# Designing a minibinder for a DinB family protein

The target is a DinB family protein from Acidobacteriota.

Target sequence: MQFDSIADIYATADAVRKDTTEFADSITAEESAVLAEGETWTLQSVFEHMSLVDDQILWVVEKLVAKAEKAANGDALPPVAISSGFVATLNEFASSKLTAPDRVQPSGEVSIPDSVRRLEDSLLGLIALRESIEKTDLSQHHIPHPYLGNLTAPEWMVLRNGHEMRHVAQARAILGKIR

Starting minibinder: MVDEEEFEEFLEFYAESWKQVKKYYPGNPEKLKEFLQFLFDNLKDFFPDVDEEYLYNALMEVVRR

This is the structural model for those sequences.
Amino acid sequence: MQFDSIADIYATADAVRKDTTEFADSITAEESAVLAEGETWTLQSVFEHMSLVDDQILWVVEKLVAKAEKAANGDALPPVAISSGFVATLNEFASSKLTAPDRVQPSGEVSIPDSVRRLEDSLLGLIALRESIEKTDLSQHHIPHPYLGNLTAPEWMVLRNGHEMRHVAQARAILGKIR
Amino acid sequence: MVDEEEFEEFLEFYAESWKQVKKYYPGNPEKLKEFLQFLFDNLKDFFPDVDEEYLYNALMEVVRR
Repeated sequence: MQFDSIADIYATADAVRKDTTEFADSITAEESAVLAEGETWTLQSVFEHMSLVDDQILWVVEKLVAKAEKAANGDALPPVAISSGFVATLNEFASSKLTAPDRVQPSGEVSIPDSVRRLEDSLLGLIALRESIEKTDLSQHHIPHPYLGNLTAPEWMVLRNGHEMRHVAQARAILGKIR
Repeated sequence: MVDEEEFEEFLEFYAESWKQVKKYYPGNPEKLKEFLQFLFDNLKDFFPDVDEEYLYNALMEVVRR
């Protein structure tokens, strides 16, 4: 996806999270713990995974914003620092079906409501950064993703939205198997 | 002087990323080499005084945990 502004990224984050929380509210505690046929994760594990990844990306964005603010010199801001090939790279990555690393592996012991609370807290953290993100040239600083390469803070934020959308779609499919 | 807490946070983040690269590209040392070079180049921005050998050894200690 091409993004024309930081505002577009945040609007997408809010819309995605609204869908996530509305879907989560529809899931019963009994359903959340069922291991469906052919699945390795329960619904509660999928939501826990989303929350852990969201926390990691918030950490990445915080580090990038802090670095960029220290380097800031008052020059005019460039366009949103998202590379022209980024969406294609995201689509290729999504199709590779990589396993979650140990830090993002869900324990399976966190309830969906608790995972949603963690997701809400991490979004609030990202919202708290918005003024800095809109005022700061983020184009010169990167934290590398193991498969996507060197990403700017806005690119990490776009990845965050896509990752959540993909796992909500996964969770909906799992619920369809259960019901 | 390296902020030891922040450096540890980066090591933990990339130890997990290392495991992903190794799992996705099994038996392909060139991909791990590319990842390590990418990591070293970017960490100079955050930790300019850390040399490549020190970074690798510290990362491997975290990976073994």

Structures and binding changes here come from computer prediction, not from lab measurement.

## Round 1: E6->R and K23->M

Both replacements lie in the binder's first helix, where E6 forms a salt bridge with the target's K63 and K23 has no lasting contact. The sequence containing them is predicted to bind far more loosely, and the starting design remains the incumbent. The variant cannot be placed reliably on the target. Arginine facing K63 may turn attraction into repulsion, though K23->M could also contribute.

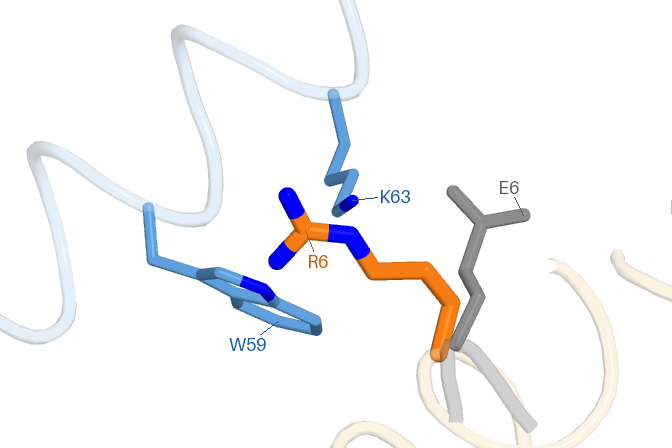
E6->R, overlaid on the starting pose near the target's W59 and K63, with the old side chain gray, the new one orange and target residues blue. The close-ups each come from a single predicted structure, whose polar contacts are dashed; the description keeps to bonds found in a majority of the models.

## Round 2: Y14->P and E16->A

In the first helix, Y14 rests against the target's P144 and hydrogen-bonds to its backbone, while E16 grazes the target's R103. Predicted binding goes down sharply, and the pair is dropped. No dependable bound structure emerges. Proline lacks the backbone hydrogen a helix needs, making it the likelier culprit, but neither replacement is tested alone.

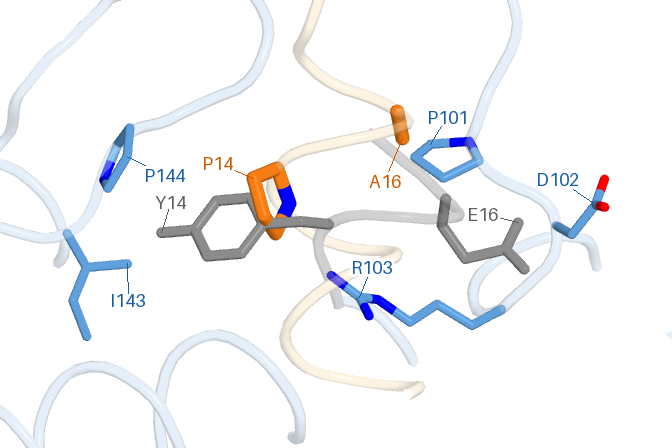
Y14->P and E16->A with the target's P101, D102, R103, I143 and P144.

## Round 3: E12->D

E12, also in the first helix, makes no consistent contact with the target. Shortening it by one carbon greatly strengthens the predicted interaction, and this variant becomes the incumbent.

D12 only brushes the target's R103, too little to explain the gain. Elsewhere, the binder's F13 reaches the target's I143, and the binder's Q20 meets the target's P146 and hydrogen-bonds to the T99 backbone. The binder's F10 and Y14 lose the target's I143 and P144, respectively. The benefit may come from a shift in how the helix sits.

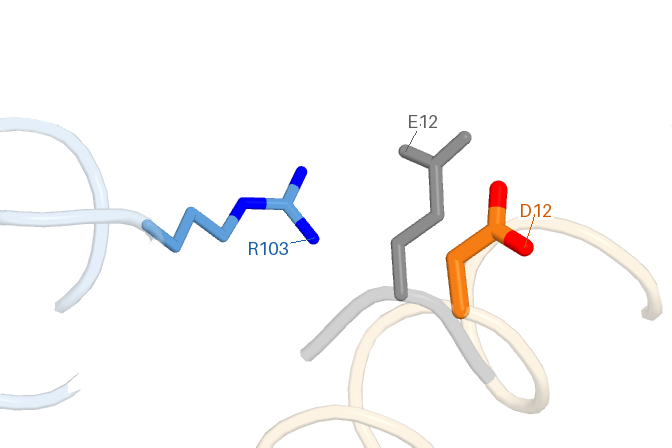
E12->D beside the target's R103.

## Round 4: E6->W and D45->E

The binder's E6 pairs with the target's K63. D45, in the second helix, makes a salt bridge and a backbone hydrogen bond with the target's K67, plus a hydrogen bond to H141. Binding-wise, the variant is predicted to be impaired, so the incumbent stays.

W6 lies against the target's K63 and A66, and E45 keeps both hydrogen bonds, but both salt bridges disappear. The added packing apparently does not compensate.

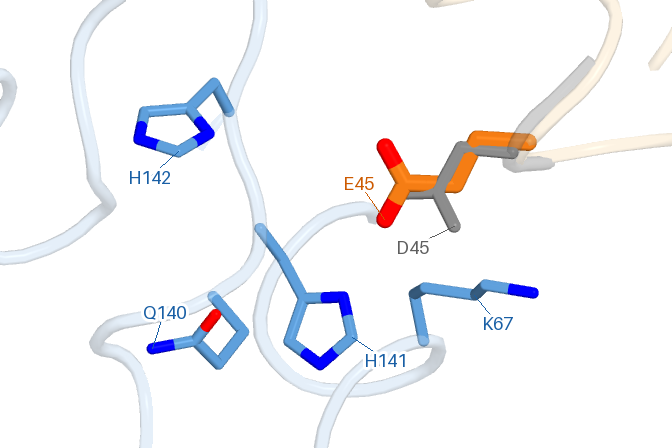
D45->E with the target's K67, Q140, H141 and H142.

## Round 5: E9->F

E9, in the first helix, leans on the target's W59, hydrogen-bonds to it and forms a salt bridge with K63. The replacement severely compromises predicted affinity and is discarded. F9 still touches W59 but can make neither polar interaction. This single change suggests that the site needs a carboxylate more than an aromatic ring.

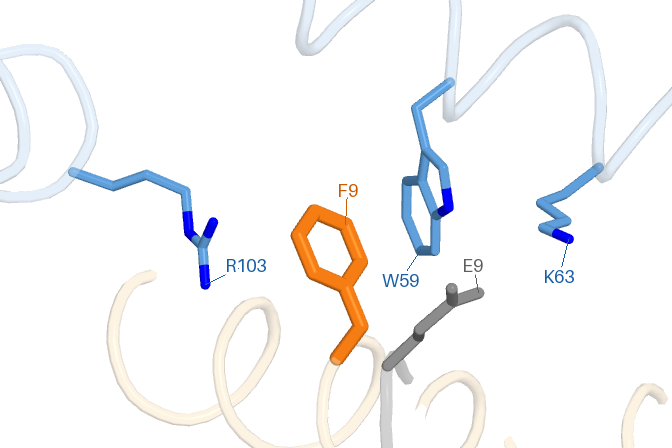
E9->F with the target's W59, K63 and R103.

## Round 6: S17->T and Y24->F

Along the first helix, S17 skims the target's P144 and P146. Y24 nestles against the target's L98, P146 and Y147 and hydrogen-bonds to the T99 backbone. The sequence containing both replacements is expected to bind more loosely and is not kept.

T17 settles against P146, and F24 preserves the ring contacts without the hydrogen bond. The binder's K23 also loses a salt bridge to the target's D102. The missing tyrosine hydroxyl may matter, as may threonine's poorer fit in helices.

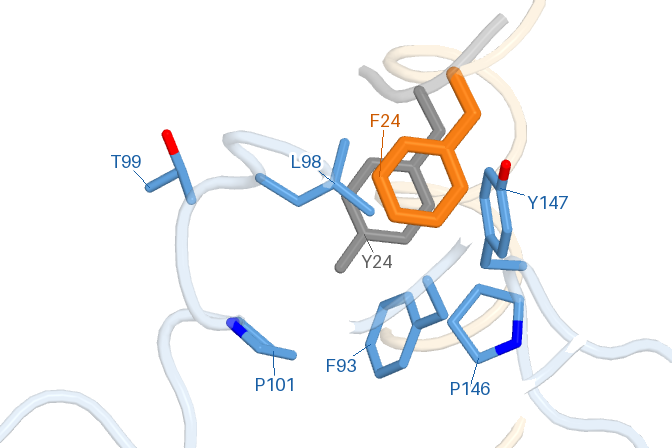
Y24->F with the target's L98, T99, P146 and Y147.

## Round 7: F13->Y and P48->R

F13, in the first helix, covers the target's Q56, W59, V60 and I143. P48, in a binder loop, lightly touches the target's K67. Computed binding falls steeply, leaving the incumbent in place.

Y13 keeps W59 and gains the target's R103 but loses its other partners, and R48 finds no stable contact. The binder's D45 loses its salt bridge to K67. The hydroxyl may displace the ring, or arginine may disturb the region near K67; the two effects cannot be separated.

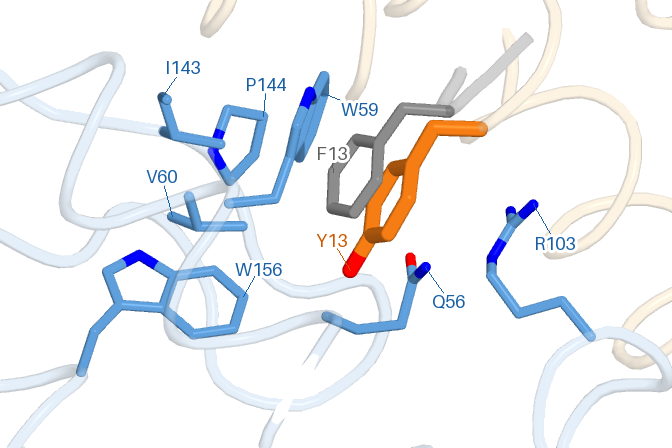
F13->Y with the target's Q56, W59, V60, R103 and I143.

## Round 8: E16->S and Y24->H

The binder's E16 now lies along the target's P101, D102 and R103, hydrogen-bonding to the backbone of the last two despite sharing D102's charge. The binder's Y24 contacts the target's L98, T99, P146 and Y147. Together, the replacements weaken the predicted interaction and are set aside.

S16 touches only R103. H24 hydrogen-bonds to T99 and Y147 but leaves P146, and the binder's K19 and K23 lose their salt bridges to D102. The smaller side chains probably hold these target loops less well.

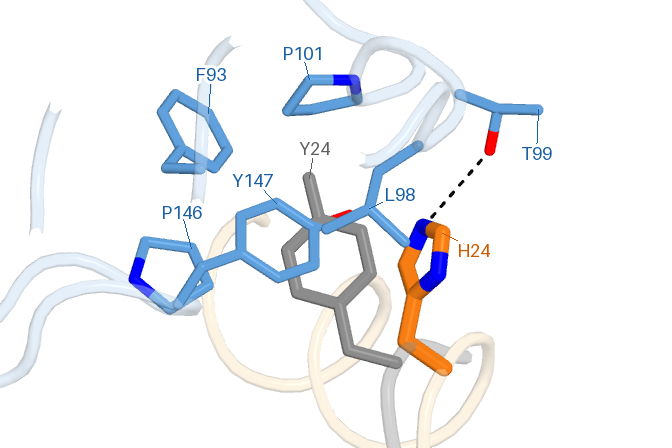
Y24->H with the target's L98, T99, P146 and Y147.

## Round 9: Q20->V and F46->K

Q20, in the first helix, touches the target's P101 and P146 and hydrogen-bonds to the T99 backbone. F46, in the second, sits against the target's K63, L64, K67 and I143. Predicted binding is badly impaired, and the incumbent stands.

The variant has no trustworthy docked position. Lysine would put positive charge between two target lysines in place of a hydrophobic ring, a plausible cause, though valine also gives up a hydrogen bond.

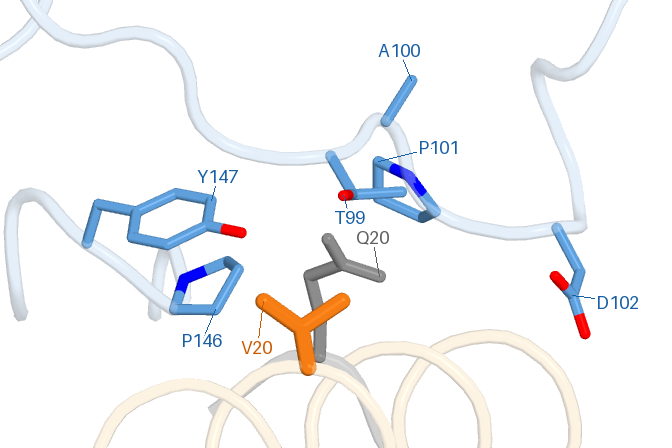
Q20->V with the target's T99, P101, P146 and Y147.

## Round 10: Q20->D and N42->S

The binder's Q20 again starts out against the target's T99, P101 and P146. N42, in the second helix, touches the target's P144 and hydrogen-bonds to the H142 backbone. The pair boosts predicted affinity and joins E12->D in a new incumbent.

D20 keeps both prolines and trades the T99 bond for a salt bridge with the target's R103, to which the binder's S17 and F13 also gain hydrogen bonds. S42 preserves the asparagine's contacts, and the binder's L39 reaches P144. The network around R103 is a likely explanation, although neither replacement is isolated.

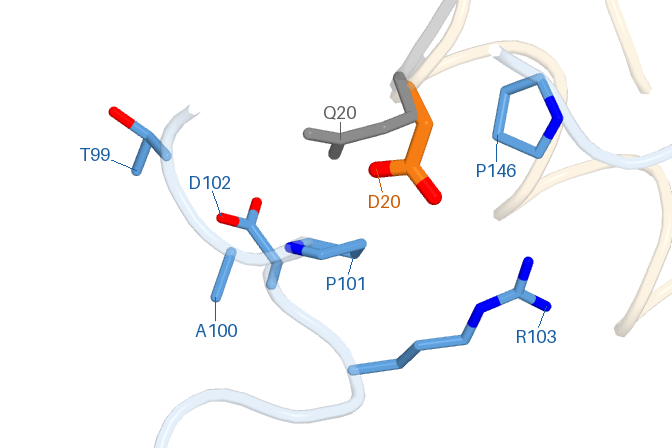
Q20->D with the target's T99, P101, R103 and P146.

## Round 11: Y14->F

The binder's Y14 no longer makes lasting contact with the target. The sequence containing Y14->F is predicted to bind about as tightly, so the incumbent keeps its tyrosine. F14 just grazes the target's I143 and P144, suggesting that the hydroxyl is dispensable in this arrangement.

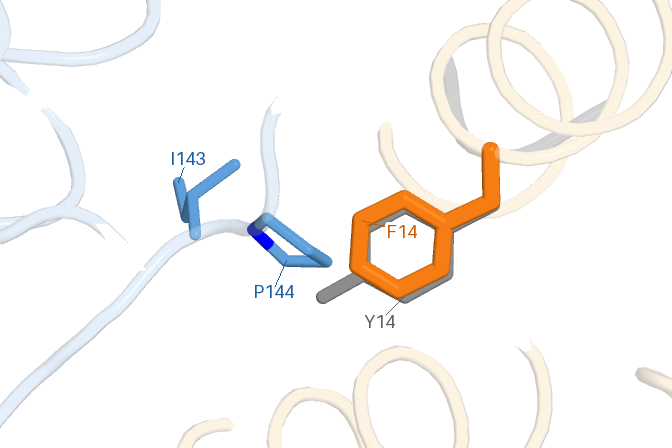
Y14->F near the target's I143 and P144.

## Round 12: F35->L and D45->E

In the second helix, F35 spans the target's P144, H145 and P146, while D45 holds the target's K67 and H141. Modelled binding goes down a long way, and neither replacement is retained.

L35 barely reaches P146, and E45 again lacks the K67 salt bridge. The binder's F13 and S17 also lose their hydrogen bonds to the target's R103. Leucine may be too small here, and glutamate too long to position its charge.

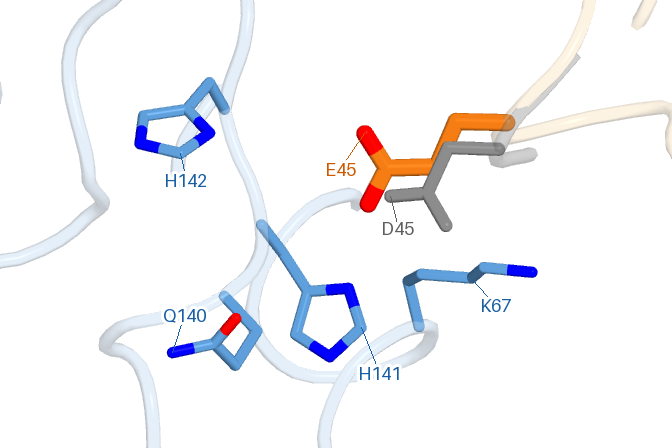
D45->E with the target's K67, Q140, H141 and H142.

## Round 13: F13->M and D45->N

The binder's F13 contacts the target's Q56, W59, V60, R103 and I143, and the binder's D45 pairs with the target's K67. These replacements weaken the computed interaction, so the incumbent holds.

M13 retains only W59 and I143. N45 keeps the hydrogen bonds to K67 and H141 but, being neutral, cannot form the salt bridge. Either reduced coverage or lost charge could account for the decline.

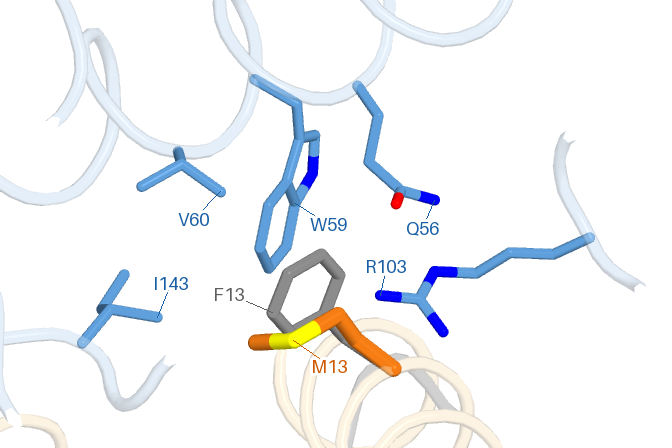
F13->M with the target's Q56, W59, V60, R103 and I143.

## Round 14: F38->L and L39->A

In the second helix, F38 lies on the target's P144, G149 and N150, and L39 on P144. Binding-wise, the variant is predicted to be essentially unchanged and is not adopted.

L38 reaches the same partners, while A39 hardly touches P144. The binder's Y14 moves against that proline, perhaps making up the difference.

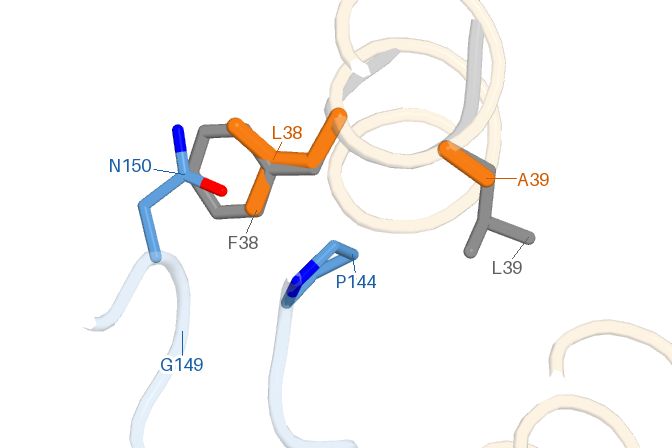
F38->L and L39->A with the target's P144, G149 and N150.

## Round 15: F38->L

Here the binder's F38, against the target's P144, G149 and N150, is replaced alone. The change spares predicted affinity without improving it, and the incumbent remains. L38 keeps P144 and G149, so an aromatic ring seems unnecessary. Comparison with the previous round suggests that L39->A also costs little.

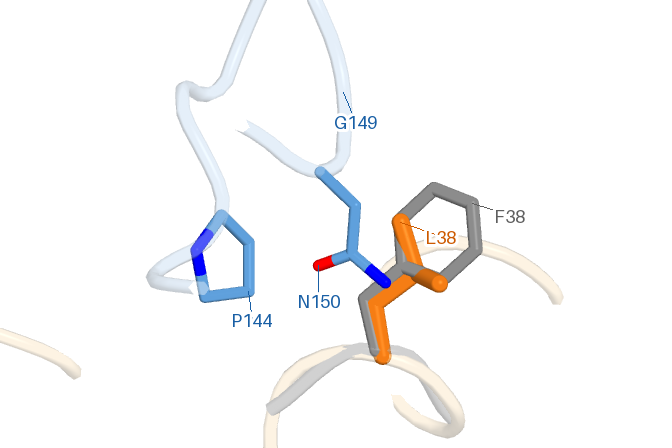
F38->L with the target's P144, G149 and N150.

## Round 16: F13->Y and F46->V

The binder's F13 occupies the patch around the target's W59, and the binder's F46 meets the target's K63, L64, K67 and I143. The sequence containing both replacements is predicted to bind more loosely and is dropped.

This time Y13 keeps all of the phenylalanine's contacts, whereas V46 only brushes K67. The binder's D20 also loses its salt bridge to the target's R103. Lost bulk at position 46 is the more visible cause, but tyrosine may contribute.

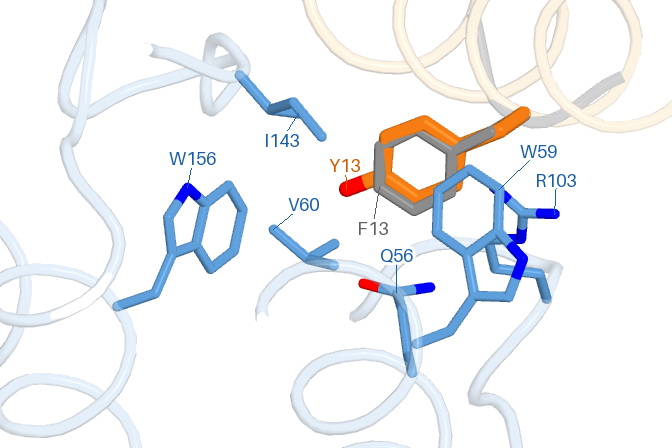
F13->Y with the target's Q56, W59, V60, R103 and I143.

## The final design

The best design is the round 10 incumbent, carrying E12->D, Q20->D and N42->S. It is predicted to bind far better than the start, with a confidently modelled interface.

Final sequence: MVDEEEFEEFLDFYAESWKDVKKYYPGNPEKLKEFLQFLFDSLKDFFPDVDEEYLYNALMEVVRR

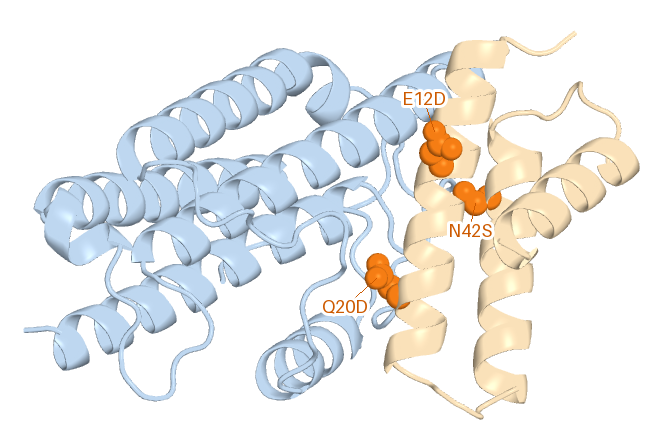
The final complex, with the target pale blue, the binder pale orange and the changed side chains as orange spheres.

## What the target wants from a binder

The predictions favor acidic binder residues facing the target's positive charges: E6 and E9 at K63, D20 at R103, and D45 at K67. They also favor D12, apparently for an indirect effect. Only the preferences at positions 9 and 12 rest on single replacements.

Large aromatic binder residues supply much of the modelled packing: F10 and F13 around the target's W59, F46 at L64 and I143, and Y24 and F35 around P146. The binder's S17 and S42 add hydrogen bonds to the target's R103 and H142. Binder positions 14, 38 and 39 tolerate phenylalanine, leucine and alanine, respectively.

The predictions argue against placing positive charge near the target's K63 or K67, trading salt bridges for packing, lengthening or neutralizing the binder's D45, shrinking the aromatics at 13, 24, 35 or 46, and putting proline within the first helix.